# A minibinder on the sheet of proteasome assembly chaperone 4

The starting design is a 71-residue minibinder modelled against proteasome assembly chaperone 4 from Tremella mesenterica.

Target: MDDILQPQITTHHTYFPSPLPGAPSFSANLTRLKDTYFLWLGSGPPSSVANGSLENEQGEEGHTSEKKLAGEWAVAMPAIGSMPITSTALYRSTGESEPIAQRLARKFPGNQIHVSLSLAPSGSLQDPLASKALMLVEKRVAEWISNLGI

Starting design: DDYLADLLLDLLKNMGVNVDEVEMEKEPTDDPNTQIFRFYFTEDGEKVTIIVTAVDEGDGDYRLFFDVEVN

Predicted starting complex, target first:
């Protein structure tokens, strides 16, 4: 595919229903530049597997979207030559965003990966169920990104 | 009319920043290929500054570097 005339900015949205019973659902926004991904991932209320009988993504997004900087934000820089992937926590670091950014940078080499997480309050994030759900959703996010044909 | 500034504001919005309350400044640099932007806002009672360094690699392609300061 030749992209000579297309802008190098694309934005994609998706929704992930709860990966485990009682776990949070998630909404994701990916903005792509040349060689750079900006991933926002927000949590929402537990849901059944998307059965279409409910509203729709609008209702779920409304519950997770507060239009503010996520609780944490990290970046992973691509490996360059013999230099390995590096990562830095940009905002309220030490949670899950930096490891996620680093893992995604390994899966999508050559890209600067930003991960912003807007998750339930920190106490809820310490919940083993929510932590496990985030790990599962990360796998779905990686698959989603791959399927966009990036 | 600054296309790069508008692009960066859209990126911040997609990362969860409320751009309607953001103030932006360009920091002077000695390198014509480098622009530095500072975005200021308050979130949850914290003063946040996002610093973006954009390095022009030719042909309109930019390499971006981010830093965040919280008061």
């Amino acid at each position: 595919m030749d992209d000579i005339l297309q802008p190098q900015i694309t934005t994609h949205h998706t929704y992930f229903p709860s990966p485990l019973p009682g776990a949070p659902s998630f909404s994701a926004n990916l903005t792509r530049l040349k060689d750079t991904y900006f991933l926002w991932l927000g949590s929402g209320p537990p849901s059944s597997v998307a059965n279409g009988s409910l509203e729709n993504e609008q209702g779920e997004e409304g519950h997770t979207s507060e239009k503010k900087l996520a609780g944490e934000w990290a970046v992973a820089m691509p490996a360059i030559g013999s230099m390995p992937i590096t990562s830095t926590a940009l905002y309220r670091s030490t949670g899950e965003s930096e490891p996620i950014a680093q893992r995604l940078a390994r899966k999508f080499p050559g890209n600067q990966i930003h991960v912003s997480l807007s998750l339930a309050p920190s106490g809820s994030l310490q919940d083993p169920l929510a932590s496990k759900a985030l790990m599962l959703v990360e796998k779905r996010v990686a698959e989603w990104i791959s399927n966009l044909g990036i | 009319d600054d296309y790069l500034a508008d692009l960066l504001l859209d990126l911040l919005k997609n990362m969860g920043v409320n751009v309607d309350e953001v103030e932006m400044e360009k920091e002077p640099t000695d390198d014509p290929n480098t622009q530095i932007f500072r975005f200021y806002f308050t979130e949850d009672g914290e003063k946040v500054t996002i610093i973006v360094t954009a390095v022009d690699e030719g042909d309109g392609d930019y390499r971006l570097f981010f830093d965040v300061e919280v008061n």

The binder lays helix 1 and strand 4 against the target's sheet. Its M15 and F66 share a largely aromatic patch formed by target F38, W73 and H114, while its L7 and L11 cover target I9, T31 and F38. Backbone hydrogen bonds link binder G16 to target K68 and L69, and binder L64 to target Q112.

All structures and binding effects here are predictions from scoring modelled interfaces, not measurements. Each variant mutates the binder and is compared with the running best.

## Strand 4 and helix 1

The first variant is Y3R/F66Y. Y3 has no consistent partner, while F66 lies against target F38, W73 and H114. The pair scores below the start and cannot be docked with confidence. Burying a hydroxyl among those rings may be costly, though the arginine could also contribute.

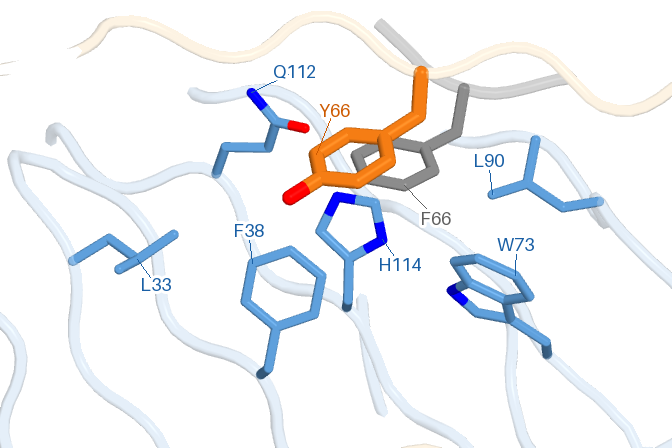
F66Y near target F38, W73 and H114, with the old side chain gray, the new one orange and target residues blue. Only one of the repeated predictions is pictured each time, with dashes for its possible hydrogen bonds; only those that persist from model to model count as bonds in the text.

D61N/F66I changes the same phenylalanine, along with an aspartate that forms a salt bridge with target K34. It scores above the start and becomes the running best. N61 still touches K34 without the salt bridge, I66 keeps all three ring partners, and binder L64 now reaches target F38. A smaller side chain at 66 may let the strand settle closer.

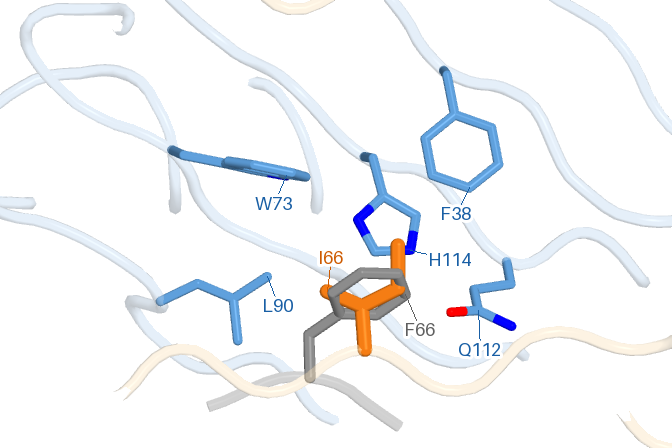
F66I with target F38, W73, L90, Q112 and H114.

In L11F/F65V, the leucine rests on target T31 and F38, and the phenylalanine grazes target M77. The variant scores far below the running best. F11 meets F38 and W73 but leaves T31, V65 finds no partner, and binder Y3 loses target Q6. The added ring may be displacing the helix.

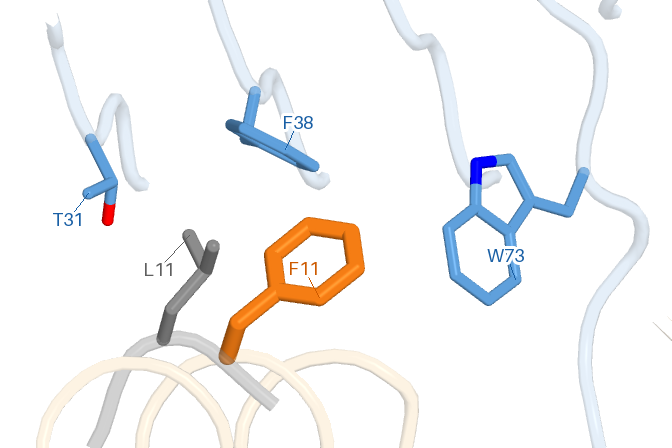
L11F beside target T31, F38 and W73.

G16V/R63N/L64M alters the glycine bonded to the backbone of target L69, an arginine paired with target D35, and the leucine covering target L33 and F38. It is predicted to be severely damaging, and no reliable pose emerges. Valine may not suit the glycine's backbone geometry, but any of the three could be responsible.

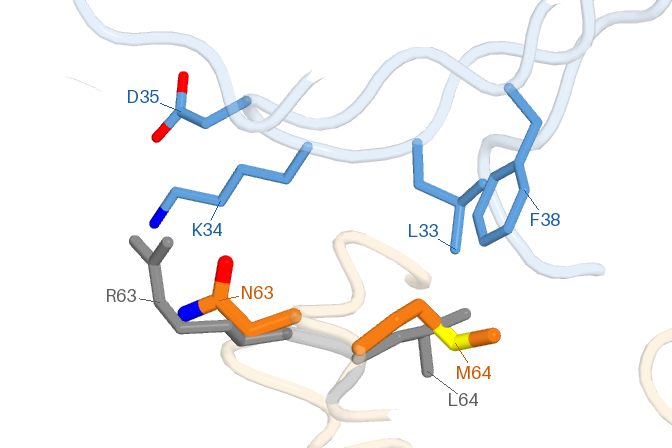
L64M and R63N near target L33, K34, D35 and F38.

## The rim of the interface

L4F/N61L replaces a leucine that brushes target P7 and the asparagine against target K34. This scores below the running best. F4 makes no lasting contact, and L61 stays on K34, but hydrogen bonds to target Q6 and Q8 disappear. The target's N-terminal loop may fit less well, despite a new salt bridge from binder D59 to K34.

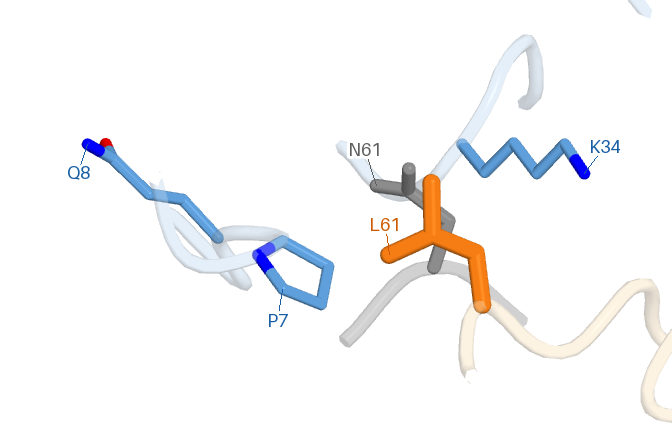
N61L with target P7, Q8 and K34.

Next is E43H/D59E. E43 lies along target K68 and L69, hydrogen bonding to the latter's backbone, while D59 has no regular partner. The pair is predicted to be advantageous and is carried forward. H43 keeps that bond and adds packing against target Y91, and E59 just reaches target Q8. Histidine plausibly suits this spot by offering both a polar group and a flat ring.

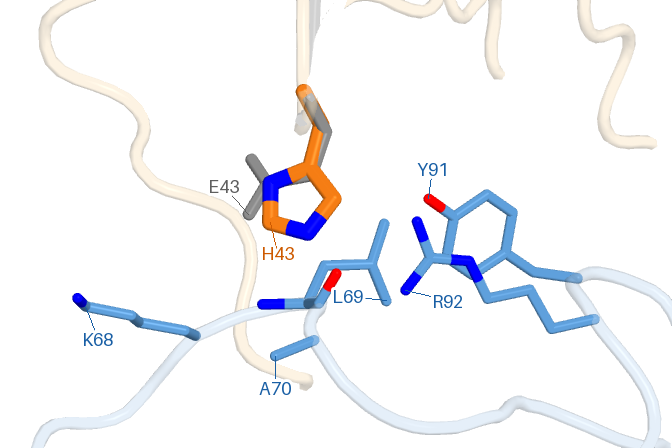
E43H among target K68, L69, A70, Y91 and R92.

L7M/E21D changes a helix residue resting on target P7 and I9, plus a loop residue with no consistent target contact. The variant scores above the running best and replaces it. M7 touches the same two residues and D21 touches none, so the contacts do not explain the gain.

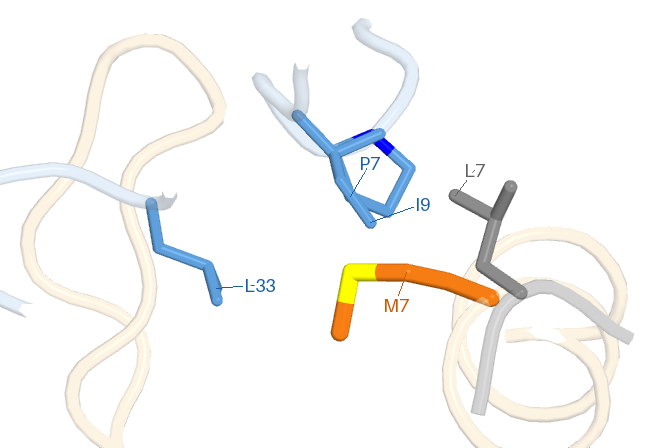
L7M beside target P7, I9 and L33.

## Around target F38 and W73

L4V/I66F shortens the leucine near target P7 and restores phenylalanine where isoleucine now touches target F38, W73, L90 and H114. It scores far below the running best. V4 makes no stable contact, F66 misses L90, and binder L11 slips off target T31. This fits a preference for isoleucine at 66, although losing L4 may matter too.

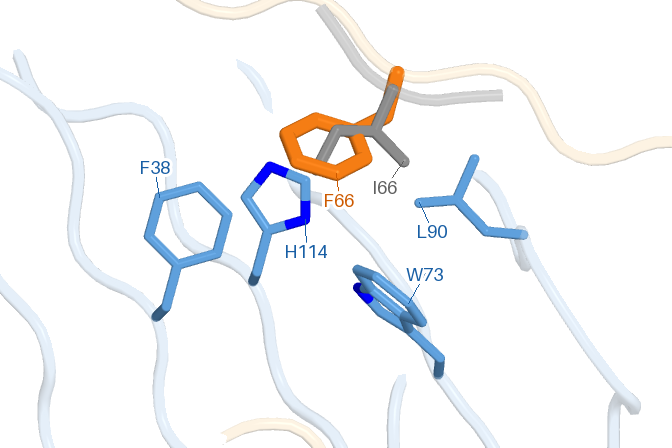
I66F against target F38, W73, L90 and H114.

L4M/N14V/E46V changes that leucine again, together with the asparagine hydrogen bonded to target T31 and a glutamate paired with target R92. The prediction is strongly damaging, with no dependable binding arrangement. Valines can make neither polar interaction, which is one possible cause.

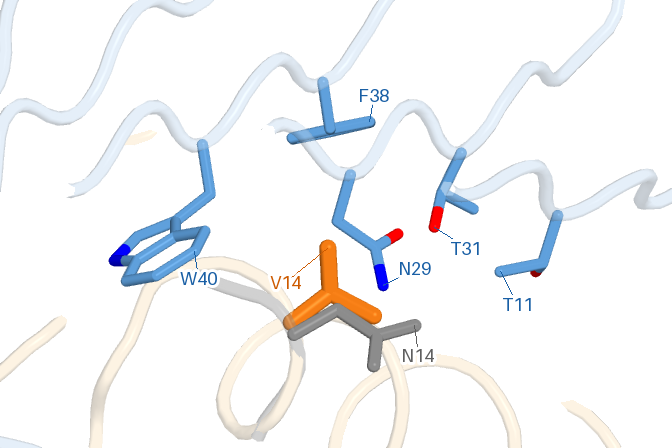
N14V near target T11, N29, T31, F38 and W40.

In M15L/P28K, the methionine spans target F38, L39, W73, H114 and S116, whereas the proline has no steady partner. The pair is predicted to be tolerated, scoring about level, and is not kept. L15 retains F38, W73 and the backbone bond to S116, and K28 makes no contact. Binder I50 and V68 now touch W73, perhaps offsetting leucine's shorter reach.

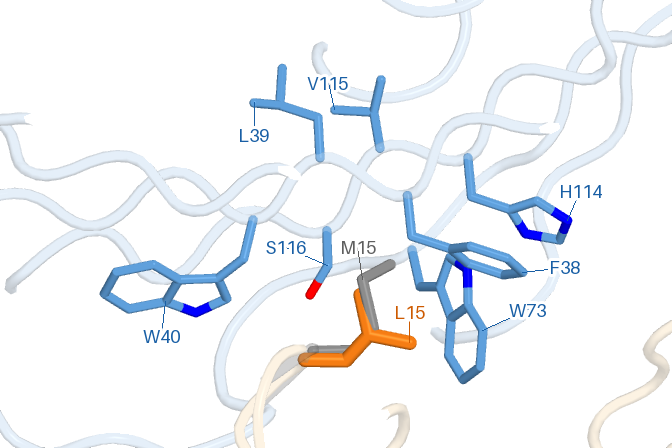
M15L with target F38, L39, W40, W73, H114, V115 and S116.

## The helix face and its flanking strands

L11I/E46Y/R63Y changes the leucine on target T31 and F38 and removes two salt bridges, from E46 to target R92 and from R63 to target D35. It scores above the running best and takes its place. I11 contacts target I9, L33 and F38, while Y46 has no lasting partner. Y63 lies against target D35, M77 and Q112 and hydrogen bonds to Q112. Broader packing at 11 and 63 may outweigh the lost charge pairs.

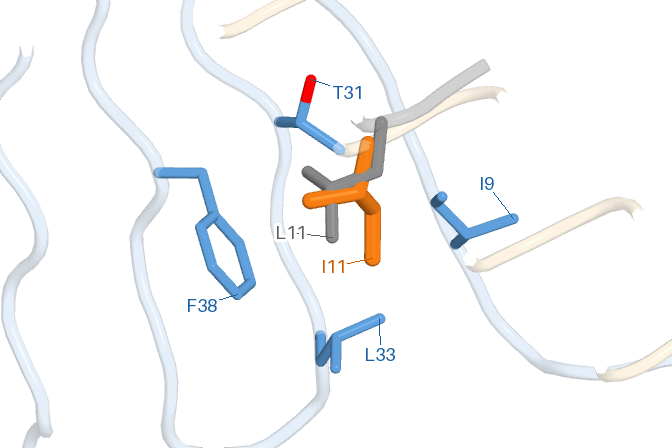
L11I with target I9, T31, L33 and F38.

L12Y/E57L replaces a leucine touching target W73 and a glutamate close to the like charge of target D35. The result is far below the running best. Y12 stays on W73 and L57 has no partner, but binder G16 and F41 both lose target L69. The bulkier tyrosine may push that loop away, costing more than relieving the repulsion gains.

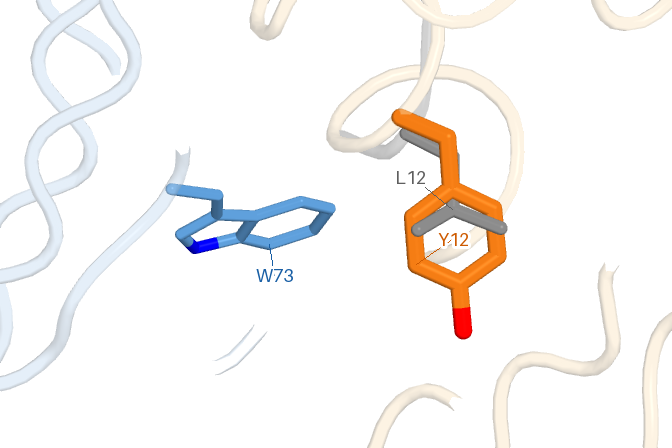
L12Y beside target W73.

With M7H/E59N, the methionine being replaced now covers target P7, I9 and L33, and the glutamate skims target L5 and Q8. This is predicted to be highly damaging. H7 keeps only I9, N59 grazes target I4, and binder Y3 and I11 also lose contacts. A rigid, polar ring probably fills this hydrophobic spot poorly.

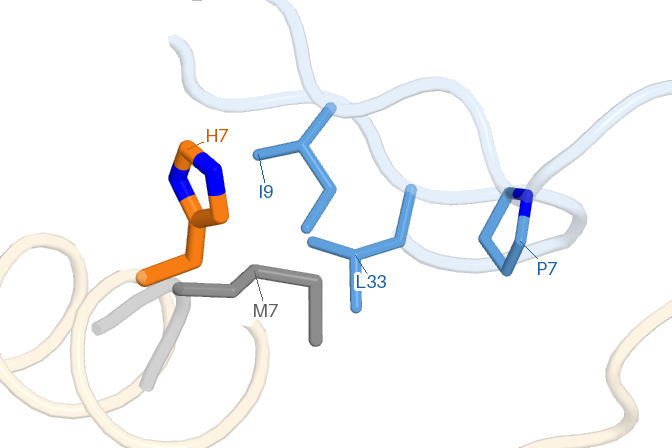
M7H near target P7, I9 and L33.

N14Y/I66E alters the asparagine touching target N29 and T31 and the isoleucine on target F38, W73 and H114. It scores far below the running best, and its placement is uncertain. A buried carboxylate is a likely penalty, and tyrosine may be too large to preserve the bond to T31.

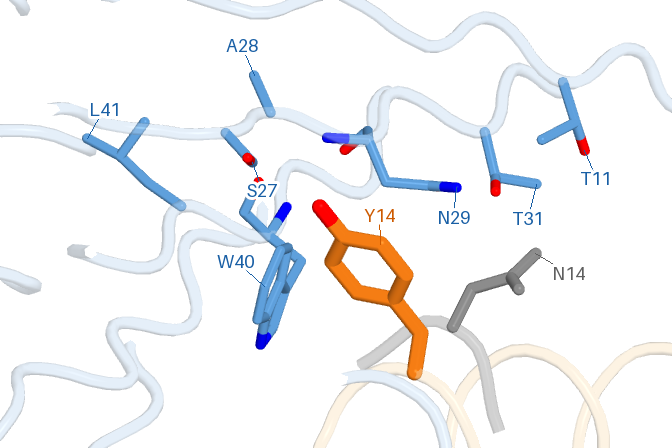
N14Y laid onto the earlier design's pose, near target T11, N29, T31 and W40.

I11Y/F41L enlarges the residue on target I9, L33 and F38 and shrinks the one on target L69. It too is predicted to be severely damaging and yields no trustworthy pose. Both aromatics tried at 11 accompany large drops, suggesting limited room, though neither is tested alone.

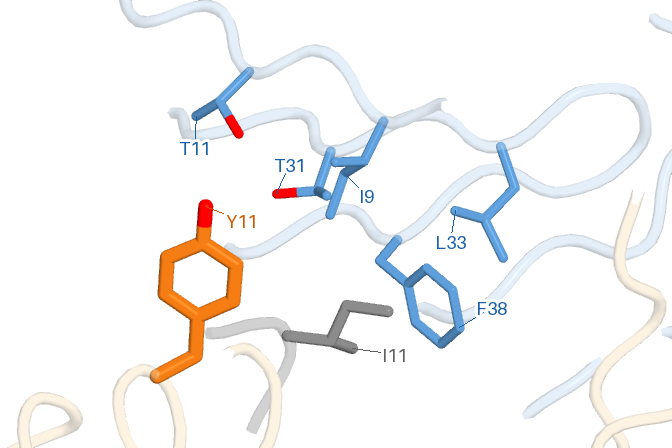
I11Y laid onto the earlier design's pose, with target I9, T11, T31, L33 and F38.

M7L/Y63R reverts the methionine on target P7, I9 and L33 and the tyrosine on target D35, M77 and Q112. It scores far below the running best. L7 misses L33, and R63 finds no consistent partner, not even D35. The lost packing suggests that at least one of these two residues matters considerably.

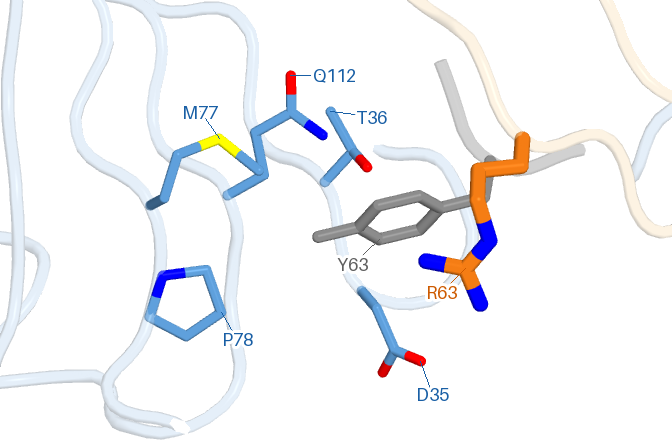
Y63R with target D35, T36, M77, P78 and Q112.

## The assembled interface

The best design overall carries L7M/L11I/E21D/E43H/E46Y/D59E/D61N/R63Y/F66I. It scores far above the start, and its interface is modelled with confidence.

Final design: DDYLADMLLDILKNMGVNVDDVEMEKEPTDDPNTQIFRFYFTHDGYKVTIIVTAVDEGEGNYYLFIDVEVN

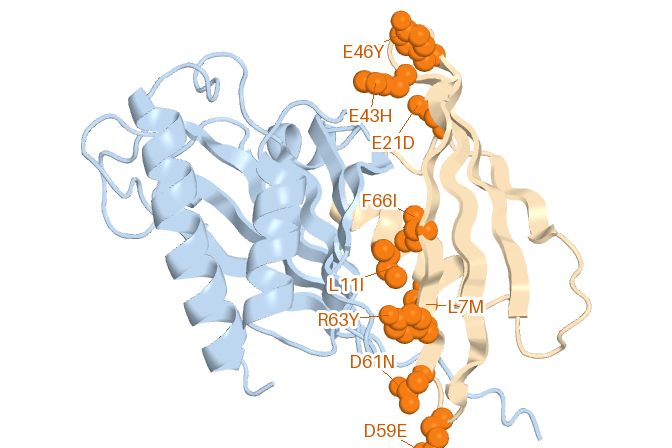
The final complex, with the target pale blue, the binder pale orange and side chains that differ from the start as orange spheres.

## What this target wants

Because mutations were always tested in groups, preferences at single positions are inferences. The predictions favor aliphatic side chains over the target's hydrophobic sheet. Isoleucine at binder 66 and methionine or leucine at 15 cover target F38 and W73, while methionine at 7, isoleucine at 11 and leucine at 64 gather around target L33.

At the edges, they favor side chains that both pack and hydrogen bond: binder Y63 at target Q112, H43 at target L69 and Y91, and N14 at target N29 and T31. The backbone bonds from binder G16, G60 and L64 appear worth preserving, as does L4, since every variant replacing it scores lower. The salt bridges to target K34, D35 and R92 look dispensable.

The predictions argue against aromatic bulk at binder 11, 12, 14 and 66, histidine at 7, and a charge buried against the target's aromatic patch.